Minibinder against a bacterial DUF1579 domain-containing protein, change by change

The target is a DUF1579 domain-containing protein from Bacteria.

Target sequence: MPPVCKRMPNKYKPPPSGPLEHVLPRPCTSGRMSGMANEHEALAVFLGDWSASGTAYGADRQGTEWRSVHSSRWHTGDFFVVQDERANGPFDTMSFLGWDPERETYFSWSIENHGFAREYLVRRDGQVWTFSGETERATITFSADGRTQTHHWEFRPDDAWVTLCDRVATRVD

Starting binder, a 69-residue minibinder: MTKEETRAYVKRKYEEILEEFERTGKLPVTKREFDALIRELRSAGLSNDGRDRYLVFVLSFAFWKQGED

The two are predicted to dock like this:
């Protein structure tokens, strides 16, 4: 079979490195750890339609009720999750989540309606997913039955992390 | 103005709006004026600065909250 082309098309590359913690798998004591083979499937916990409510912190740092909905599905091929989120404000965010087998880490990219794009290194530890970016970060914790996500989002406007919002999302499907 | 000068101008305006809002509890510009600053910022390019993201978020939220109350 002749090569498809002289120069490969642009391929997805891993997110750029930053202050993000490198995810090191635990030392393998056997070559049969089946959980490692299912990293793409682990993303399925995000799928579905979700309705969330919680608290966002405005300029006065007083909490105000904040609501959002988000819908997540597989991109064709079942390697990446695509999410569409709409929140008060209005704040509209489109994002995707994936596993990078070369770097052995999850990652996420997002774009939103004020023109910002963000990249995150993502780690999973059981039911807990951490999103680490240079200026924003989050922890998302799934309930044992997979029907609830608890979100804690922070941004770093200066030298300190401050809470952006805390929300609880519940499956509507 | 250059793109860099435009970004600096818009950032200064956002900081002034936020400072006045924090001091008085009142937004010193209209929603229309704020939206125009967003358009200027987009045409000049956004920065990676977490302060810019913060300013846009808290001011957009303040205008939304004012419209809800």
């Amino acid at each position: 079979m002749p090569p498809v082309c002289k120069r490969m098309p642009n391929k997805y590359k891993p997110p750029p490195s930053g202050p993000l913690e490198h995810v090191l798998p635990r030392p393998c004591t056997s070559g049969r750890m089946s959980g490692m083979a299912n990293e793409h499937e682990a993303l399925a916990v995000f799928l579905g339609d979700w309705s969330a409510s919680g608290t966002a912190y405005g300029a006065d740092r007083q909490g105000t009720e904040w609501r959002s909905v988000h819908s997540s599905r597989w991109h064709t091929g079942d390697f990446f999750v695509v999410q569409d989120e709409r929140a008060n404000g209005p704040f509209d965010t489109m994002s995707f989540l994936g596993w990078d087998p070369e770097r052995e880490t999850y990652f996420s990219w997002s774009i939103e309606n004020h023109g910002f794009a963000r990249e995150y290194l993502v780690r999973r530890d059981g039911q807990v997913w951490t999103f680490s970016g240079e200026t924003e970060r989050a922890t998302i914790t799934f309930s044992a039955d997979g029907r609830t996500q608890t979100h804690h989002w922070e941004f770093r406007p200066d030298d300190a992390w401050v809470t952006l919002c805390d929300r609880v999302a519940t499956r509507v499907d | 103005m250059t793109k860099e000068e435009t970004r600096a101008y818009v950032k200064r305006k956002y900081e002034e709006i936020l400072e006045e809002f924090e001091r008085t509890g009142k937004l010193p510009v209209t929603k229309r004026e704020f939206d125009a600053l967003i358009r200027e910022l987009r045409s000049a390019g956004l920065s990676n600065d977490g302060r810019d993201r913060y300013l846009v978020f808290v001011l957009s939220f303040a205008f939304w909250k004012q419209g809800e109350d």

No binding has been measured for anything below; the structures and the effects on binding are all computed predictions.

Shown here is this binder carrying histidine in place of Asn48, which is predicted to match the incumbent, at this point the starting design, in binding the target. Residue 48 sits in the loop before the binder's third helix. Asn48 only grazes the target's Thr135, and His48 makes similarly light contact with the target's Ala117, Glu134 and Thr135. One polar side chain replaces another at the edge of the interface, so a small effect is unsurprising. The incumbent stays, with Asn48.

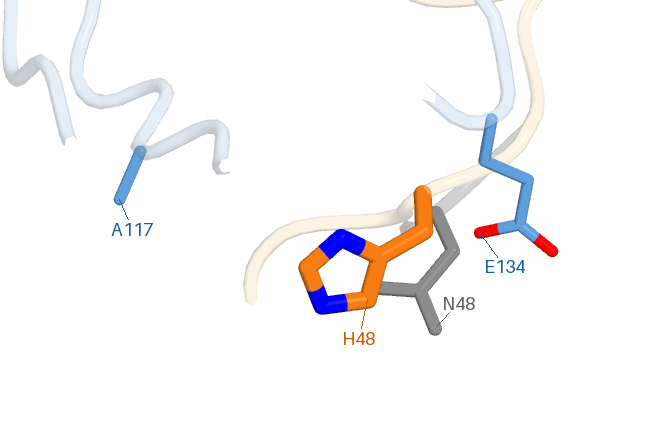
Histidine in place of Asn48, with the old side chain in gray, the new one in orange and the target's Ala117 and Glu134 in blue. In every panel, a dashed line is a polar contact in that particular model; the discussion ignores those that don't recur across predictions.

The form of the binder with tyrosine in place of Arg42 is predicted to grip the target more tightly. Residue 42 is on the binder's second helix. Arg42 has only a loose brush with the target's His114, whereas Tyr42 lies against the target's Gly115. An aromatic ring probably suits this spot better than a charged chain that finds no partner. Elsewhere, the binder's Ser60, Phe61 and Trp64 all pick up contact with the target's Pro90, while Phe57 gives up its contact with the target's Trp66. This design becomes the incumbent.

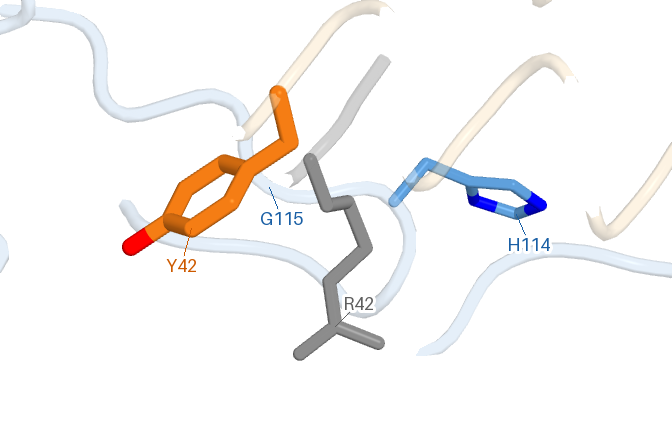
Tyrosine in place of Arg42, near the target's His114 and Gly115.

Tyrosine in place of Leu18 is predicted to be neutral for binding. Residue 18 is on the binder's first helix, beside the target's Ala59. Leu18 touches that alanine lightly, and Tyr18 settles against it more fully. Alanine is small and offers little surface to either side chain, which may be why the firmer contact earns nothing visible. The incumbent keeps Leu18.

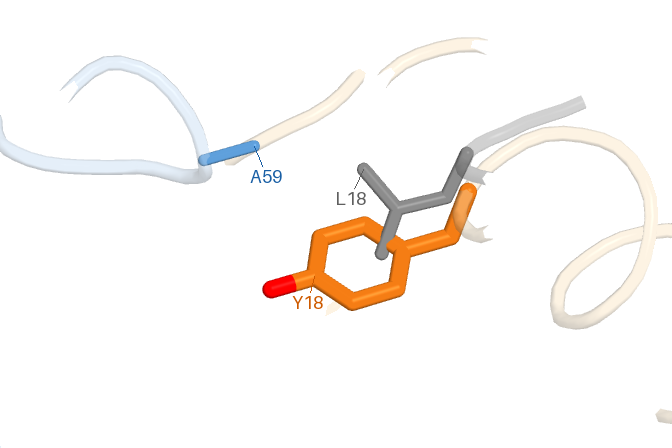
Tyrosine in place of Leu18, beside the target's Ala59.

The variant with tryptophan in place of Phe61 looks, by prediction, like a better binder than the incumbent. Residue 61 is on the third helix, facing a largely nonpolar patch of the target. Phe61 already contacts the target's Ala56, Thr64, Trp66, Pro90 and Phe91. Trp61 keeps all five and adds Gly89. The binder's Phe57 also regains the target's Trp66, while its Trp64 loses Thr64. The likely reason is size: tryptophan offers more aromatic surface to the same patch. The change is carried forward.

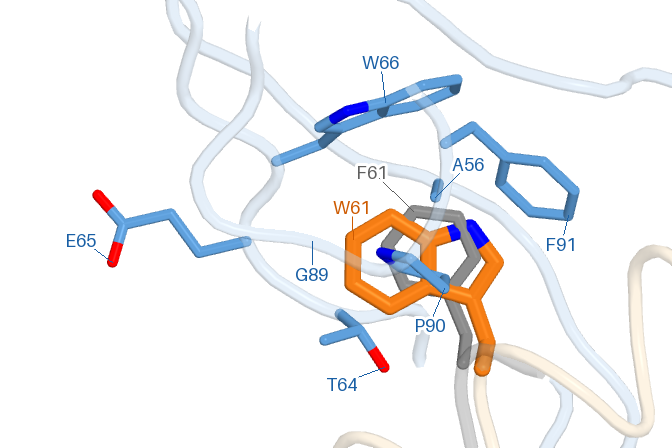
Tryptophan in place of Phe61, with the target's Ala56, Thr64, Glu65, Trp66, Gly89, Pro90 and Phe91.

Shown here is this binder carrying arginine in place of Ala36, arginine in place of Tyr42, leucine in place of Asp52 and phenylalanine in place of Trp61, which is predicted to underperform the incumbent by a wide margin. Arg36, on the second helix, finds nothing steady on the target, just like Ala36 before it. Arg42 still lies against the target's Gly115 and hydrogen-bonds to its backbone. Leu52, at the start of the third helix, loses the faint touch Asp52 had with the target's Phe116. Phe61 gives up Gly89. Among the neighbors, the binder's Arg53 loses its packing against Glu136 and Phe57 loses Phe155, though Glu22, Leu41 and Trp64 each gain a contact. Two of the four changes restore the starting residues at 42 and 61, which fits a loss, but the design cannot say how the damage divides. The incumbent stands.

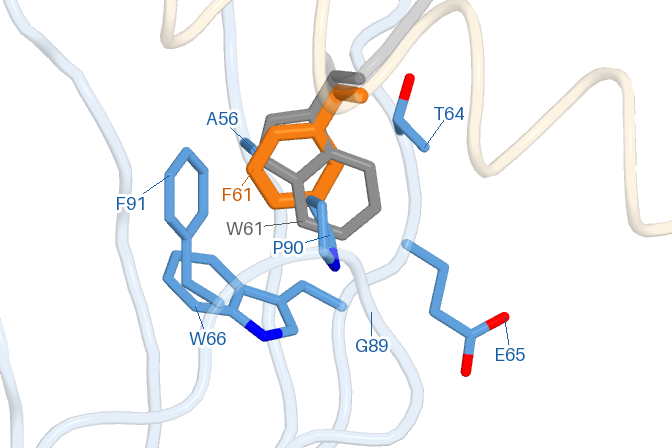
Phenylalanine in place of Trp61, with the target's Ala56, Thr64, Glu65, Trp66, Gly89, Pro90 and Phe91.

The form of the binder with methionine in place of Tyr54 is predicted to grip the target less tightly. Residue 54 is on the third helix, and both side chains lie against the target's Phe155 and Pro157. The list of contacts is therefore unchanged and does not itself explain the loss. One plausible reading is that an aromatic ring suits this pair better than a flexible chain. Tyr54 stays in the incumbent.

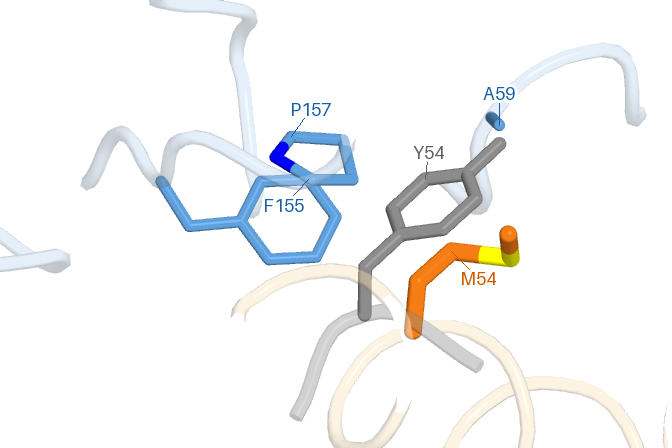
Methionine in place of Tyr54, with the target's Ala59, Phe155 and Pro157.

Tyrosine in place of Ile38 together with valine in place of Arg51 is predicted to be strongly unfavorable for binding. On the second helix, Tyr38 keeps Ile38's contact with the target's His114 and adds a hydrogen bond to that residue's backbone. At the start of the third helix, Arg51 forms a salt bridge with the target's Asp158, packs against Pro157 and shares a backbone-to-backbone hydrogen bond with it. Val51 keeps only the packing. An uncharged side chain cannot pair with Asp158, so Val51 is the likelier culprit, although the two changes are not separated here. The incumbent remains as it was.

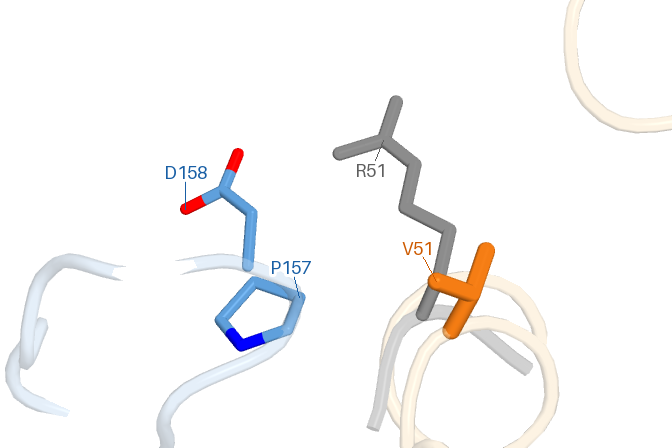
Valine in place of Arg51, with the target's Pro157 and Asp158.

The variant with aspartate in place of Tyr54 looks, by prediction, like a far worse binder than the incumbent. Tyr54 rests on the target's Phe155 and Pro157; with Asp54, the model no longer settles on a reliable placement, so there are no new contacts to read. A small, negatively charged side chain is a poor substitute for an aromatic one beside these nonpolar residues, which probably accounts for much of the drop. Tyr54 is kept again.

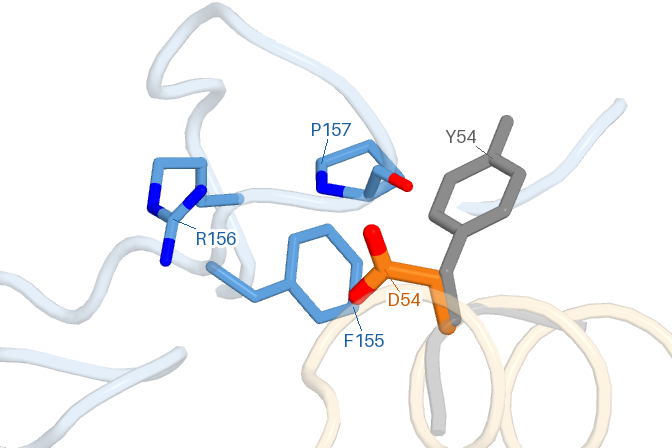
Aspartate in place of Tyr54, laid onto the earlier design's pose, with the target's Phe155, Arg156 and Pro157.

Shown here is this binder carrying asparagine in place of Arg53, which is predicted to match the incumbent in binding the target. Residue 53 is on the third helix. Arg53 forms a salt bridge with the target's Glu136 and packs against Phe116, but also sits near the like-charged Arg118. Asn53 gives up the salt bridge and the Phe116 contact, and hydrogen-bonds to both Arg118 and Glu136. Losing an attraction and a repulsion together may leave things roughly even. The incumbent keeps Arg53.

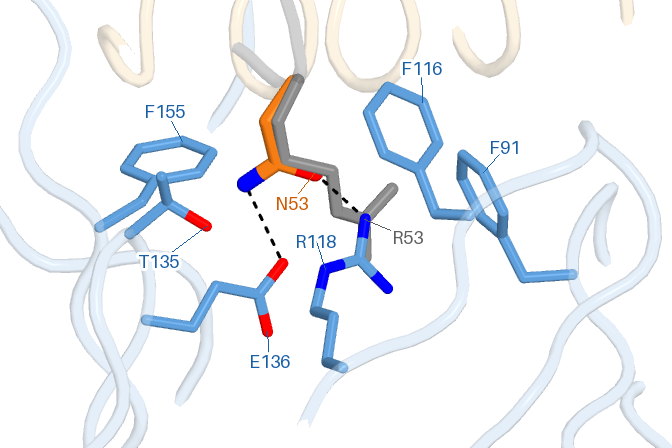
Asparagine in place of Arg53, with the target's Phe91, Phe116, Arg118, Thr135, Glu136 and Phe155.

The form of the binder with methionine in place of Asn48 is predicted to grip the target far less tightly. Asn48 lightly touches the target's Glu134 and Thr135; Met48 touches those and Arg118, just as lightly. The binder's Arg53 also loses its packing against Glu136. A nonpolar side chain is a poor match for charged and polar neighbors, but these contacts seem too slight to explain so large a drop. Asn48 remains.

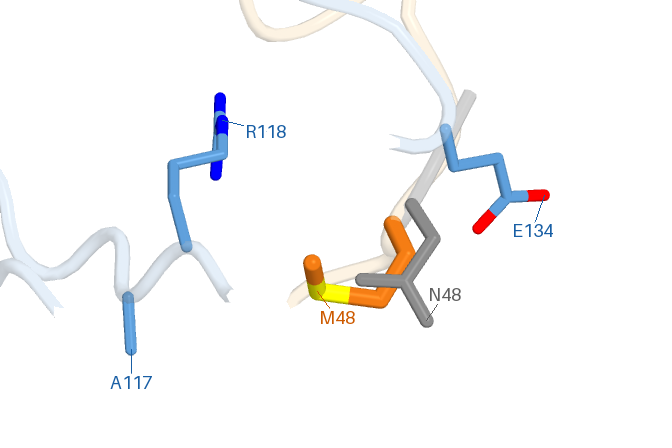
Methionine in place of Asn48, with the target's Ala117, Arg118 and Glu134.

Asparagine in place of Leu46 together with histidine in place of Asn48 is predicted to be favorable for binding. Both residues are in the loop between the second and third helices. Leu46 packs against the target's Gly115 and Phe116; Asn46 keeps Phe116 and hydrogen-bonds to the backbone of Gly115. His48 holds no steady contact. Elsewhere, the binder's Arg53 gains packing on Arg118 and Tyr54 gains Val162. His48 alone made no clear difference in the starting design, so Asn46 may matter more, perhaps through its polar link to the backbone, but it is not tested alone. Both changes enter the incumbent.

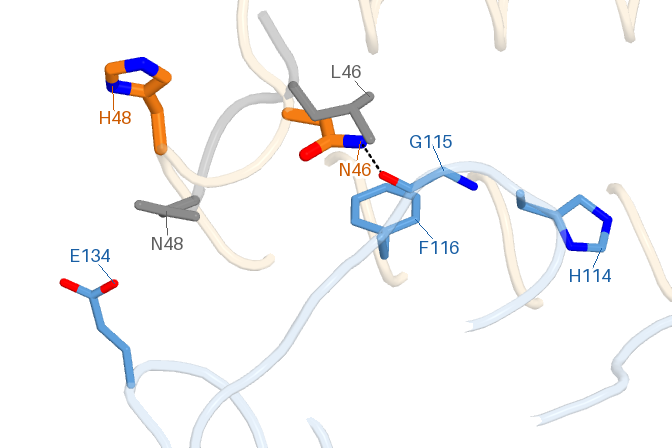
Asparagine in place of Leu46 and histidine in place of Asn48, with the target's His114, Gly115, Phe116 and Glu134.

The variant with lysine in place of Val58 looks, by prediction, like neither a better nor a worse binder than the incumbent. Residue 58 is on the third helix, against the target's Gly58 and Ala59. Lys58 keeps both contacts, its side chain hydrogen-bonds to the backbone of the target's Tyr57 and Gly58, and its own backbone bonds with that of Ala59. The binder's Trp61 also gains Gly58 and Phe91. The contacts look richer, yet the prediction does not move; the cost of drawing a charged side chain out of water may cancel the gain. Val58 stays for now.

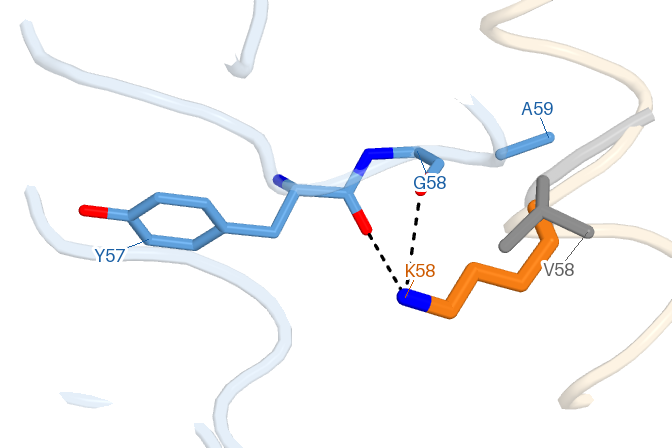
Lysine in place of Val58, with the target's Tyr57, Gly58 and Ala59.

Shown here is this binder carrying tyrosine in place of Ile38, isoleucine in place of Leu41, alanine in place of Asp52 and lysine in place of Val58, which is predicted to outperform the incumbent. Tyr38 keeps the contact with the target's His114. Ile41, also on the second helix, loses Leu41's faint touch on Phe116. Ala52 now packs against Phe116, where Asp52 had no steady contact. Lys58 makes the same bonds as when tried alone. Since Lys58 by itself was neutral, the gain probably needs at least one of the other three; removing a charge beside Phe116 is a reasonable candidate, not a proven one. All four changes are carried forward.

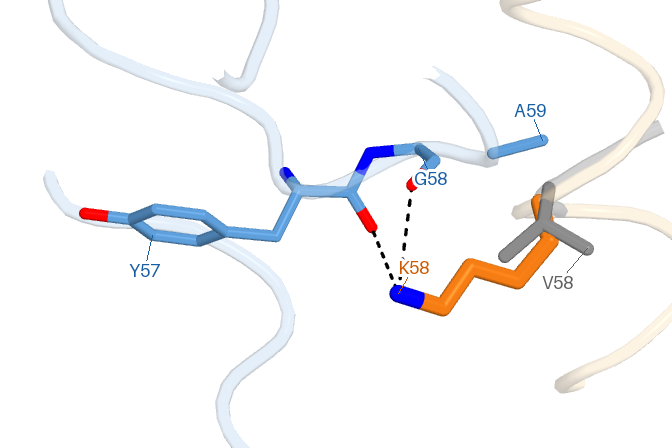
Lysine in place of Val58, with the target's Tyr57, Gly58 and Ala59, in the design that also changes residues 38, 41 and 52.

The form of the binder with tryptophan in place of Phe57 is predicted to grip the target just as tightly. Residue 57 of the binder, on the third helix, contacts the target's Trp66, Phe91, Phe155 and Leu164. Trp57 loses Phe155 but gains Ala56, Cys165 and a hydrogen bond to the backbone of the target's Tyr57. Meanwhile, the binder's Lys58 loses its own bond to that backbone, and Lys65 gains contact with Asp60. Both side chains are large and aromatic, and the gains and losses appear to balance. The incumbent keeps Phe57.

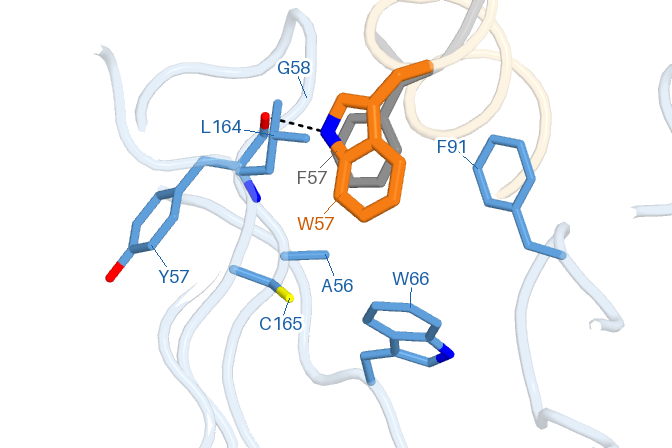
Tryptophan in place of the binder's Phe57, with the target's Ala56, Tyr57, Gly58, Trp66, Phe91, Leu164 and Cys165.

Tyrosine in place of Trp61 is predicted to be unfavorable for binding. Tyr61 still reaches the target's Ala56, Thr64, Trp66, Pro90 and Phe91, but loses Gly58 and Gly89, and the binder's Phe57 loses Trp66. The smaller ring probably covers less of this patch. Trp61 stays.

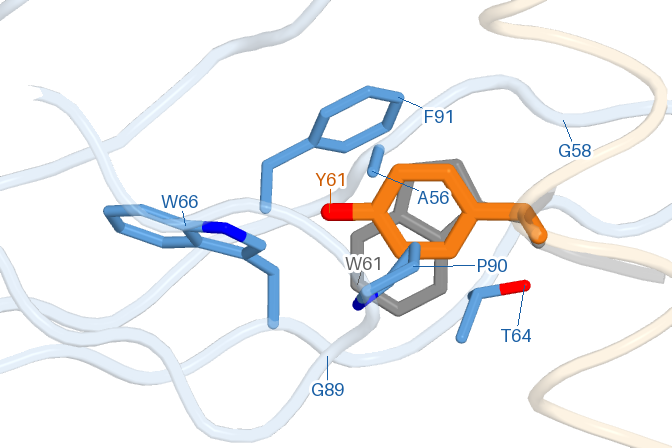
Tyrosine in place of Trp61, with the target's Ala56, Gly58, Thr64, Trp66, Gly89, Pro90 and Phe91.

The best design overall is therefore the one that brought in Tyr38, Ile41, Ala52 and Lys58 on top of Tyr42, Asn46, His48 and Trp61. It is predicted to bind far better than the starting design.

Final sequence: MTKEETRAYVKRKYEEILEEFERTGKLPVTKREFDALYREIYSAGNSHDGRARYLVFKLSWAFWKQGED

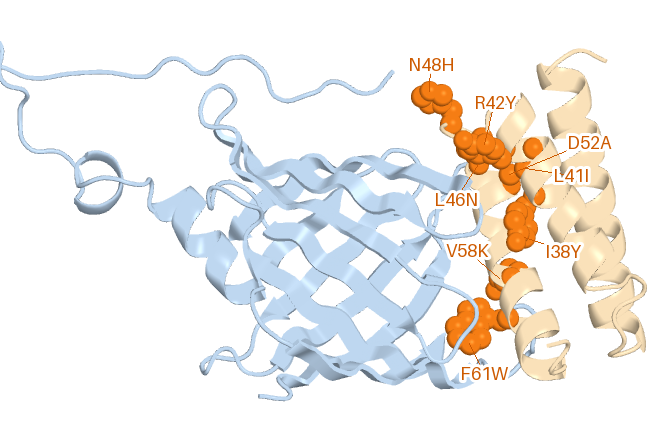
The whole final complex, with the target in pale blue, the binder in pale orange and the side chains that differ from the start as orange spheres.

What the predictions favor for this target is a third helix that presents large aromatic side chains. Position 61 carries the clearest lesson: tryptophan is preferred over phenylalanine and tyrosine against the patch around Trp66, Pro90 and Phe91. Position 57 accepts phenylalanine or tryptophan. Position 54 wants tyrosine beside Phe155 and Pro157; methionine costs something and aspartate a great deal. Position 51 appears to want arginine to pair with Asp158, though its replacement was tested only alongside another change. Position 53 tolerates arginine or asparagine near Glu136 and Arg118.

On the second helix, tyrosine at 42 is favored over arginine against Gly115. In the loop, asparagine at 46 and alanine at 52, just beyond it, look helpful near Gly115 and Phe116, but both arrived with other changes. Position 48 should stay polar: asparagine and histidine both serve, while methionine is sharply disfavored. Positions 18 and 58 are forgiving, with leucine or tyrosine at the first and valine or lysine at the second. The main things to avoid are shrinking the aromatic at 61, putting an acid at 54, placing a nonpolar chain at 48 and, probably, giving up the positive charge at 51.